Scientist: The target is the Toprim domain of recombination protein RecR from Hydrogenovibrio crunogenus: DQLCIVETPTDVVAIEQSGIYKGQYFVLMGHLSPIDGIGPDELGLPILRDRLAQGEIQELILATNPTVEGEATAHYIQQMAIEFNISVTRLAQGIP

The starting design is a minibinder of 75 residues: SRPARQLAGGMRILAILERAQGLLQDGSRPARREARSVLEEARRAVPESELSPHMRRSLRMIVDQFSEILARLDQ

This is the structural model for those sequences.
């Protein structure tokens, strides 16, 4: 199965409106921010890790925003996916 | 029309879930209490919506995910 990582419930609706994606979603609780004290635990990443450990997900699709914070979050999740031998695809966002 | 009603129904449930996300990000006891209430509201609203079956499944999975986050915060 595929799992799409998004930053907000709004992102889920936007992706669903394309009609192409049929997989599951995981909604982050924000983005990594050392200044704001937002680390992996605050984002809900232990729950993501538990879902990946179930072995049902073969591909992660990273649909985080192309900001510095979004890229940092995506990088952390990519390292997690390597641990479980899950392929990672970045979704291009904001392209007209 | 049907597409317009599906969008409006989705926007209502989306607003509830956006509220829940903010409350879970807060994580305080009052926020967790309110999050429980708004997630129960979302759980009741999704199956009664005029959204497509796939959208209802996707939104229900978000409700389940947020509920799991809330349960961990309460530990």
């Amino acid at each position: 199965d595929q799992l799409c990582i998004v930053e907000t419930p709004t992102d889920v609706v936007a992706i669903e409106q394309s009609g192409i994606y049929k997989g599951q979603y995981f909604v982050l609780m924000g983005h990594l921010s050392p200044i704001d004290g937002i680390g992996p635990d605050e984002l809900g990443l232990p729950i993501l890790r538990d879902r990946l450990a179930q072995g049902e997900i073969q591909e992660l699709i990273l649909a985080t925003n192309p900001t510095v914070e979004g890229e940092a979050t995506a990088h952390y999740i990519q390292q997690m996916a390597i641990e479980f031998n899950i392929s990672v695809t970045r979704l291009a966002q904001g392209i007209p | 029309s049907r597409p317009a009603r599906q969008l409006a129904g989705g926007m209502r449930i989306l607003a509830i879930l956006e509220r829940a996300q903010g409350l879970l990000q807060d994580g305080s006891r009052p926020a967790r209490r309110e999050a429980r209430s708004v997630l129960e509201e979302a759980r009741r609203a999704v199956p009664e919506s005029e959204l497509s079956p796939h959208m209802r499944r996707s939104l229900r999975m978000i409700v389940d995910q947020f509920s799991e986050i809330l349960a961990r915060l309460d530990q």

Where do the two meet?

Colleague: The binder uses helices 1 and 3. Helix 1 lies against target P9, T10 and V13 and reaches the loop carrying M29. Helix 3 runs from target E16, along the strand from Q24 to V27, to I47 and D50. All structures and binding effects here are computed, and would take experiments to confirm.

Scientist: What does R57L do in the binder's helix 3?

Colleague: It is predicted to be harmless, with no real gain. Neither arginine nor leucine keeps a steady contact with the target, which may be why trading a charge for a nonpolar group matters so little. The starting design remains the running best.

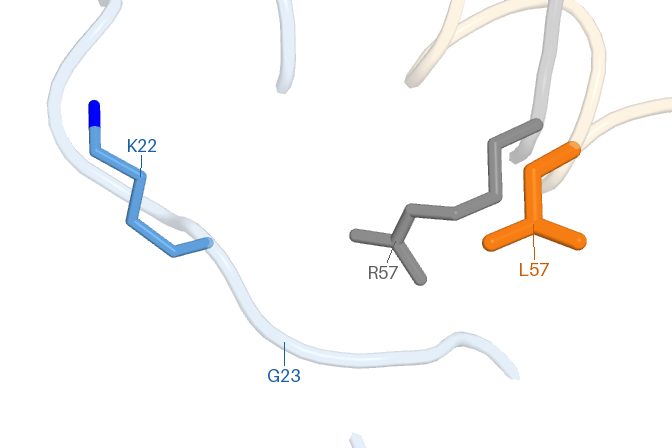
Binder mutation R57L near target K22 and G23, with the old side chain gray, the new one orange and target residues blue. Throughout, dashed lines are the polar contacts of just the one model drawn; the text goes by what most predictions agree on, which may be fewer bonds.

Scientist: And E18D together with Q25R, in helix 1?

Colleague: Predicted binding is about unchanged, so neither is kept. Binder E18 rests on target P9 and hydrogen bonds to the side chain and backbone of T10, whereas the shorter aspartate only grazes P9. Arginine at 25 preserves glutamine's packing and backbone hydrogen bond with target M29. The bonds to T10 seem dispensable, at least in this pairing.

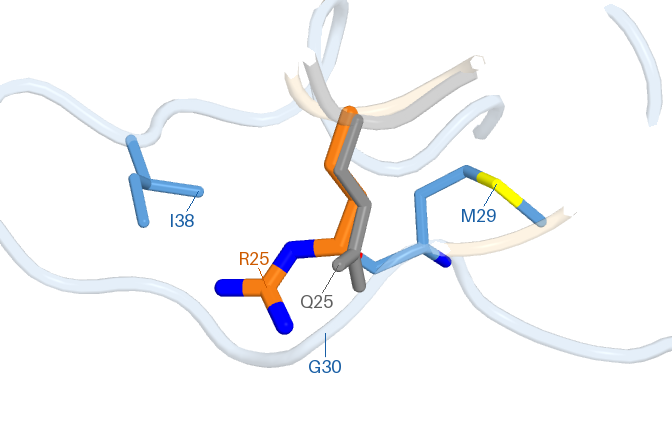
Binder mutation Q25R with target M29, G30 and I38.

Scientist: How about M11K with Q25K, on the same helix?

Colleague: Predicted affinity is higher, and this mutant becomes the running best. Position 11 has no steady target contact before or after, while K25 still lies against target M29 but loses the backbone hydrogen bond. The contacts don't explain the gain, and neither lysine can be credited alone.

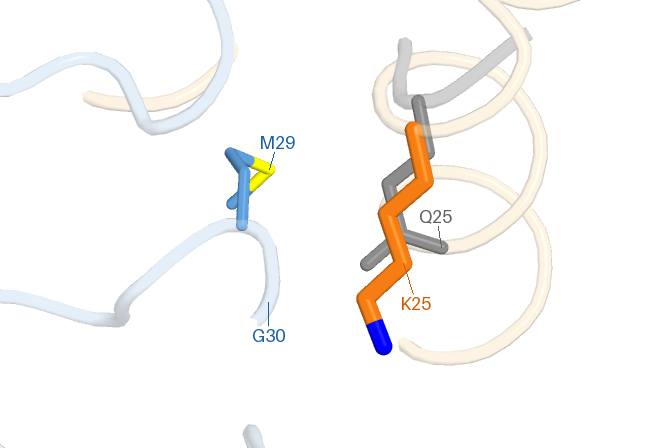
Binder mutation Q25K beside target M29 and G30.

Scientist: What happens with Q65Y in helix 3?

Colleague: Predicted binding is greatly reduced, and the mutation is dropped. Binder Q65 sits against target F26 and hydrogen bonds to the backbone of V27. The tyrosine mutant has no reliably modelled bound position, so its contacts are unknown. An amide suits the exposed edge of a strand, and a bulky ring probably cannot reproduce that fit.

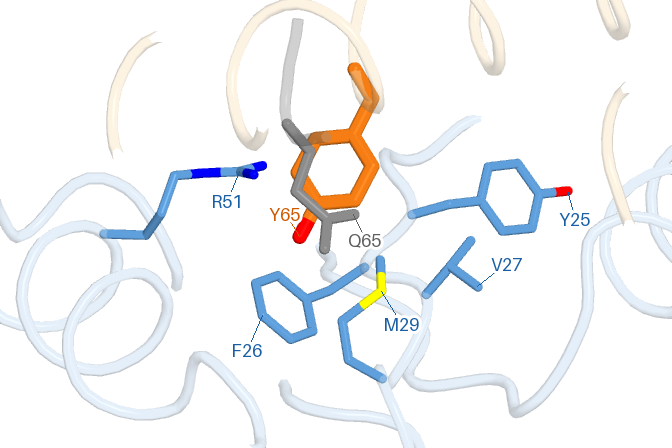
Binder mutation Q65Y among target Y25, F26, V27, M29 and R51.

Scientist: And K25N combined with Q65F?

Colleague: That mutant is far less likely to bind, by the model, and the running best stands. Binder K25 normally meets target M29, and Q65 the strand, but this complex is too uncertain to read. Phenylalanine's side chain cannot hydrogen bond to V27. Together with the tyrosine result, that points to position 65, though K25N may contribute.

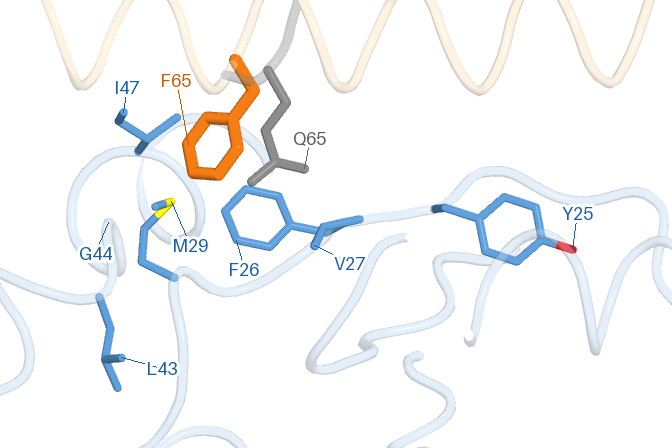
Binder mutation Q65F with nearby target residues including F26, V27, M29 and I47.

Scientist: What about L14A in helix 1?

Colleague: It is predicted to be helpful and joins the running best. Leucine touches target P9, T10 and V13, while alanine reaches only P9. Elsewhere, binder L7 gains a contact with target Q17. A smaller side chain may let helix 1 settle more favorably against the target, even though that residue itself touches less.

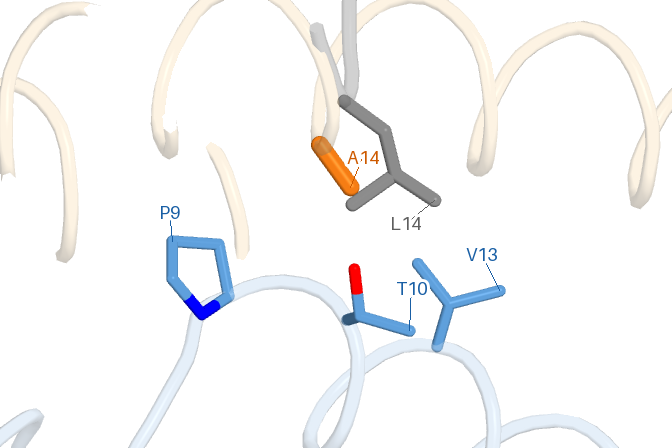
Binder mutation L14A facing target P9, T10 and V13.

Scientist: How does Q21N in helix 1 fare with M55Y in helix 3?

Colleague: Predicted affinity is lower, so both are discarded. Binder Q21 hydrogen bonds to the backbones of target E7 and L28 and leans on M29. Asparagine, a methylene shorter, only brushes these residues and P9. Tyrosine at 55 contacts target E16 as methionine does. Lost reach at 21 is a plausible cause, but the pair doesn't isolate it.

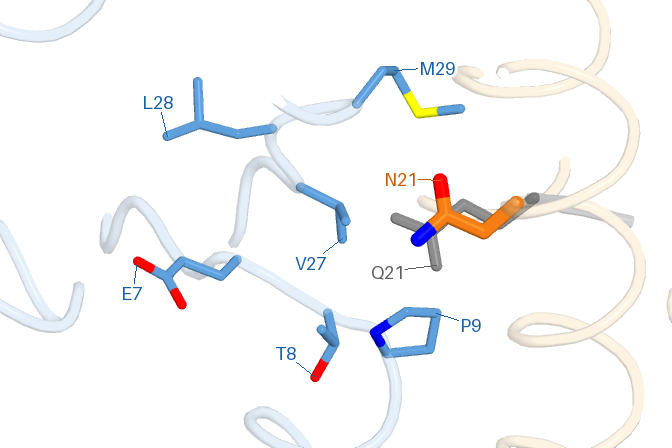
Binder mutation Q21N with target E7, T8, P9, V27, L28 and M29.

Scientist: What does I69E do, late in helix 3?

Colleague: Predicted binding stays about level, and isoleucine is retained. Glutamate touches target M29 and I47 just as isoleucine does, presumably through its methylene groups. Meanwhile, binder R72 gives up its salt bridge with target D50 and gains a hydrogen bond to the backbone of D41.

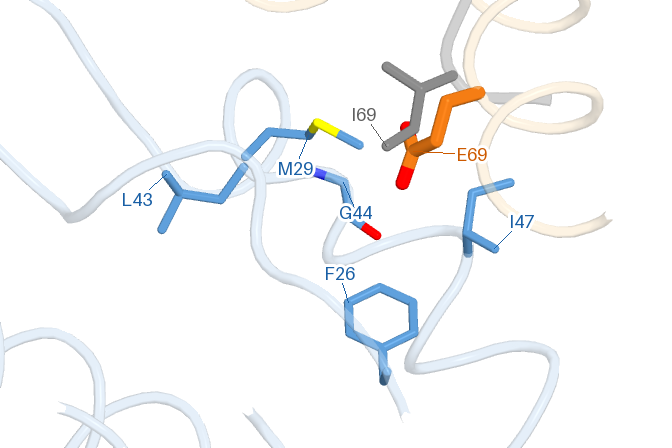
Binder mutation I69E near target F26, M29, L43, G44 and I47.

Scientist: And L7A with A14L, both in helix 1?

Colleague: The pair is predicted to be harmful and isn't carried forward. Alanine at 7 loses the contact with target Q17, while leucine at 14 again spans P9, T10 and V13. This agrees with the earlier preference for alanine at 14, although shortening residue 7 could also have a cost.

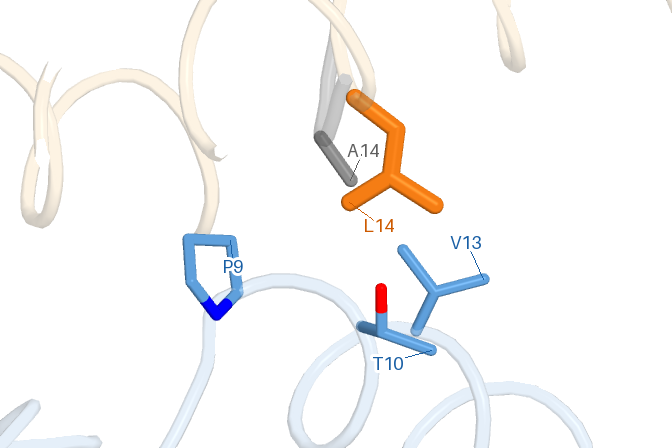
Binder mutation A14L opposite target P9, T10 and V13.

Scientist: What about R72I, near the end of helix 3?

Colleague: Predicted affinity is about the same, leaving the running best as it is. Isoleucine keeps arginine's contact with target I47 but cannot form its salt bridge with D50. That bridge may be worth little, as is common when water competes for charges at the rim of an interface.

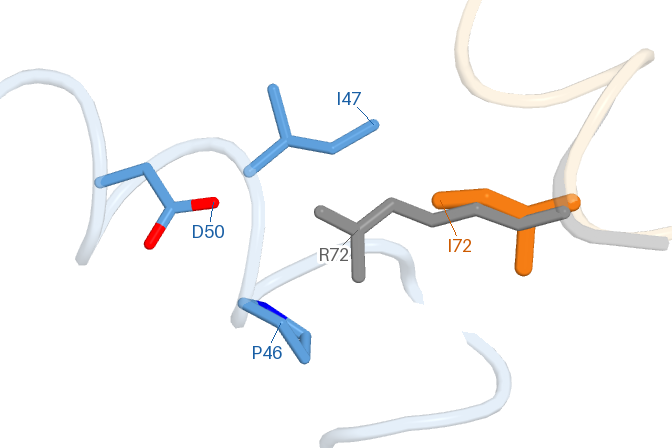
Binder mutation R72I beside target P46, I47 and D50.

Scientist: How does A14F come out?

Colleague: Predicted binding is reduced, so alanine stays. The ring meets target V12 and V13 instead of P9. Binder I62 loses its contact with V12, although binder Q65 gains packing against target V27. Phenylalanine seems to intrude on a surface that helix 3 already uses.

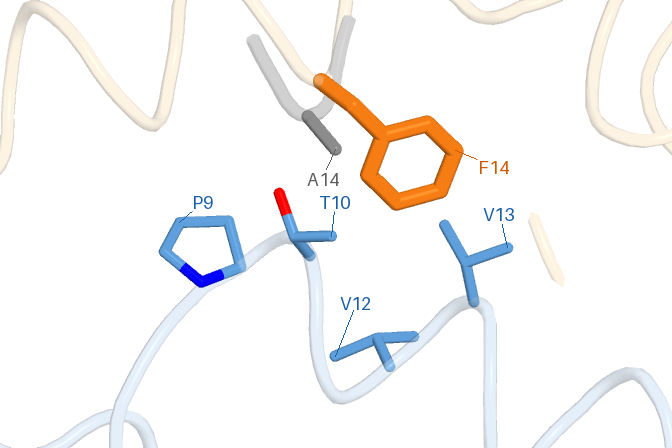
Binder mutation A14F with target P9, T10, V12 and V13.

Scientist: And I69H?

Colleague: This mutant is more likely to bind, by the model, and becomes the running best. Isoleucine contacts target M29 and I47, while histidine keeps only M29. A flat, polar ring might suit this spot, but no new bond accounts for the gain. Polarity alone seems insufficient, since glutamate here makes little difference.

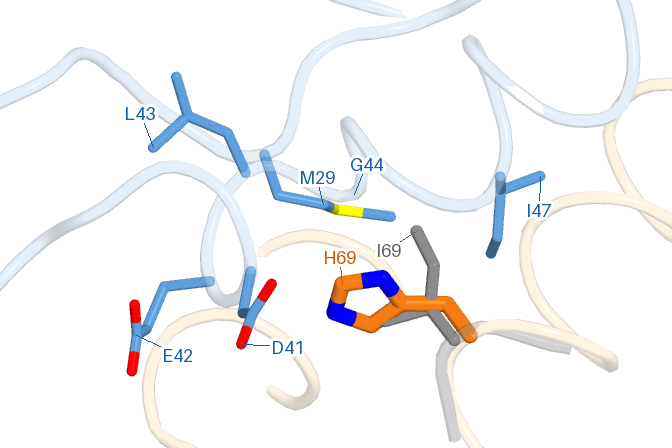
Binder mutation I69H near target M29, D41, E42, L43, G44 and I47.

Scientist: What does A14M do on that background?

Colleague: It is predicted to be harmful and is left out. Methionine keeps target P9 and adds V13, but binder L7 parts from target Q17, and binder H54 loses its packing against target E16. Even flexible bulk at 14 appears to disturb how the rest of the binder sits.

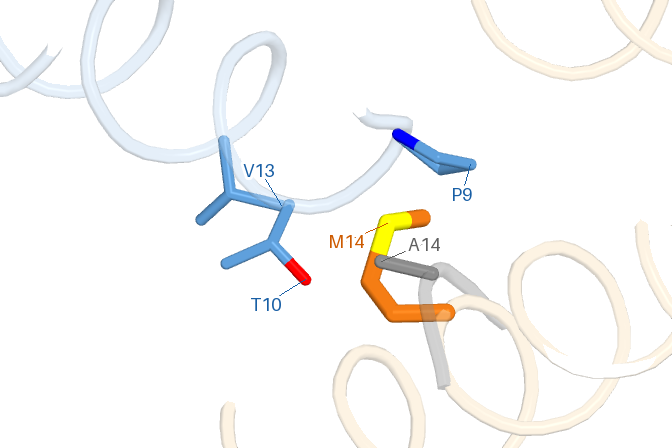
Binder mutation A14M facing target P9, T10 and V13.

Scientist: What about E18I?

Colleague: Predicted binding is essentially unchanged, and glutamate remains. Isoleucine still covers target P9 but makes no hydrogen bonds to T10. As with the aspartate mutant, this suggests that those bonds add little overall, perhaps because the same groups can bond to water instead.

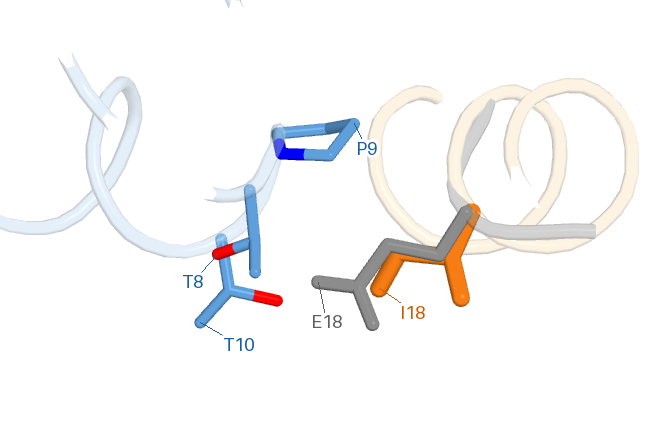
Binder mutation E18I beside target T8, P9 and T10.

Scientist: And K11L?

Colleague: It is predicted to be harmless, without displacing the running best. Binder K11 only skims target V13 in this design, while leucine rests against it. Leucine and valine are chemically well matched, yet the added nonpolar contact brings no evident benefit.

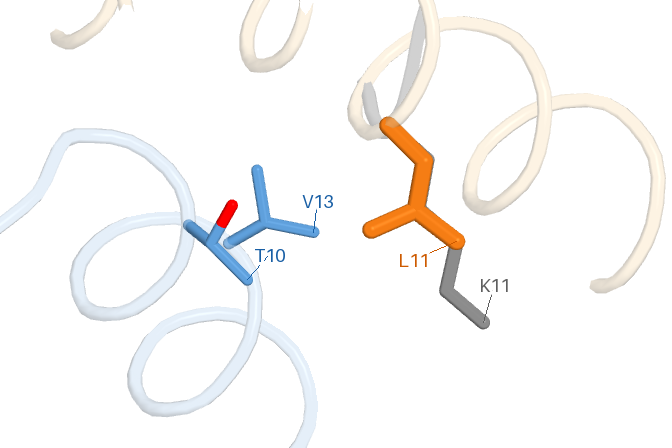
Binder mutation K11L near target T10 and V13.

Scientist: What happens next door, with G10L?

Colleague: Predicted affinity hardly moves, so glycine is kept. Glycine scarcely reaches target V13, whereas leucine contacts V13 and E16, and binder K11 also settles against V13. However, binder H54 loses its packing with target E16 and its hydrogen bonds to the backbones of K22 and G23. The gains and losses may cancel.

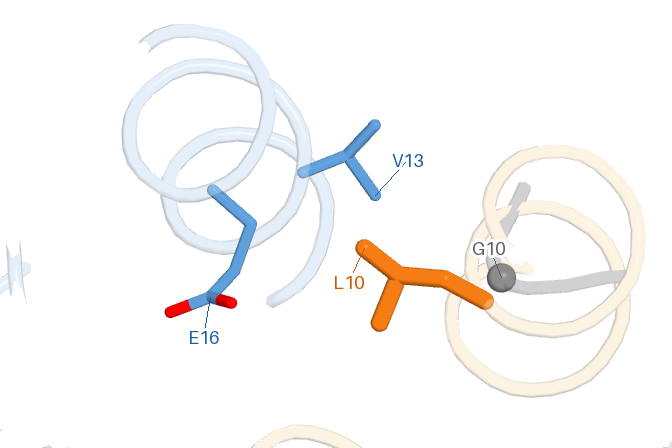
Binder mutation G10L with target V13 and E16.

Scientist: How does R72V compare with the running best?

Colleague: Predicted binding is about unchanged, and the mutation isn't adopted. Valine lacks the salt bridge to target D50 and makes only glancing contact with I47, where arginine lies against it. Neither interaction looks essential from this position.

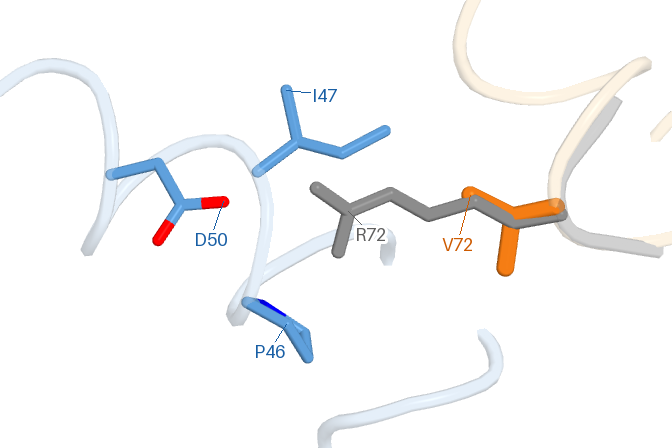
Binder mutation R72V opposite target P46, I47 and D50.

Scientist: And A14M together with L24E, in helix 1?

Colleague: Predicted affinity is far lower, and both are rejected. In the running best, binder A14 touches target P9 and binder L24 touches target M29. The mutant cannot be placed on the target with confidence. Since A14M alone does less harm, putting a charge beside the nonpolar M29 probably adds to the damage, though L24E is never seen alone.

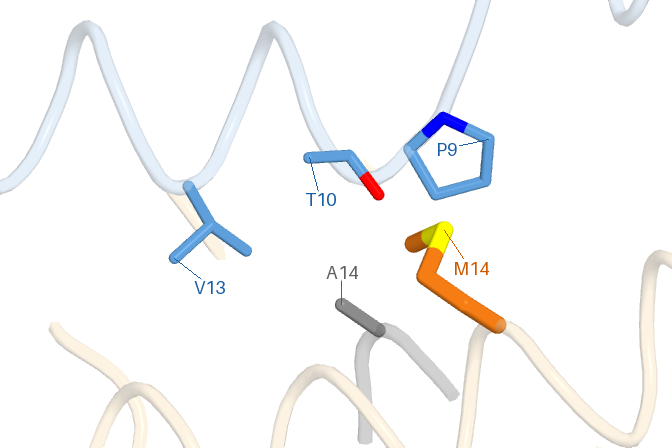
Binder mutation A14M alongside target P9, T10 and V13.

Scientist: Which design is best overall?

Colleague: The one carrying M11K, L14A, Q25K and I69H. Its predicted binding is greatly improved over the start, and its interface is modelled with confidence. Its sequence is: SRPARQLAGGKRIAAILERAQGLLKDGSRPARREARSVLEEARRAVPESELSPHMRRSLRMIVDQFSEHLARLDQ

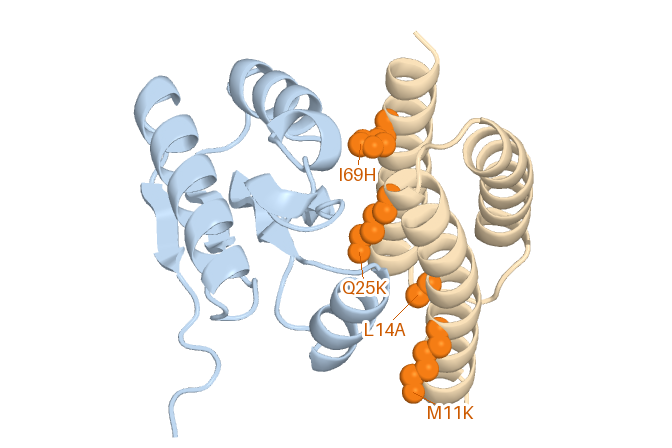
The whole final complex, with the target pale blue, the binder pale orange and side chains that differ from the start as orange spheres.

Scientist: So what does this target want from a binder?

Colleague: The predictions favor nonpolar cover for target P9, V12, V27 and M29, supplied by binder L17, L24, I62 and F66, though that rests mostly on contacts rather than mutations. They also favor glutamines that reach the target's backbone, with binder Q21 bonding to E7 and L28, and binder Q65 to V27. Binder H54, M55, S58 and M61 extend the interface around target E16 and the start of the strand.

At binder position 14, small is preferred, with alanine ahead of leucine, methionine and phenylalanine. Histidine at 69, beside target M29, is favored over isoleucine or glutamate, and the lysines at 11 and 25 are favored as a pair, although leucine serves about as well at 11. Binder positions 10, 18, 57 and 72 tolerate the replacements tried, so adding or removing a contact need not shift predicted affinity.

The predictions argue against bulk at 14 and aromatic rings at 65. Less directly, because the evidence comes from paired mutations, they also argue against a shorter side chain at 21 and a negative charge at 24.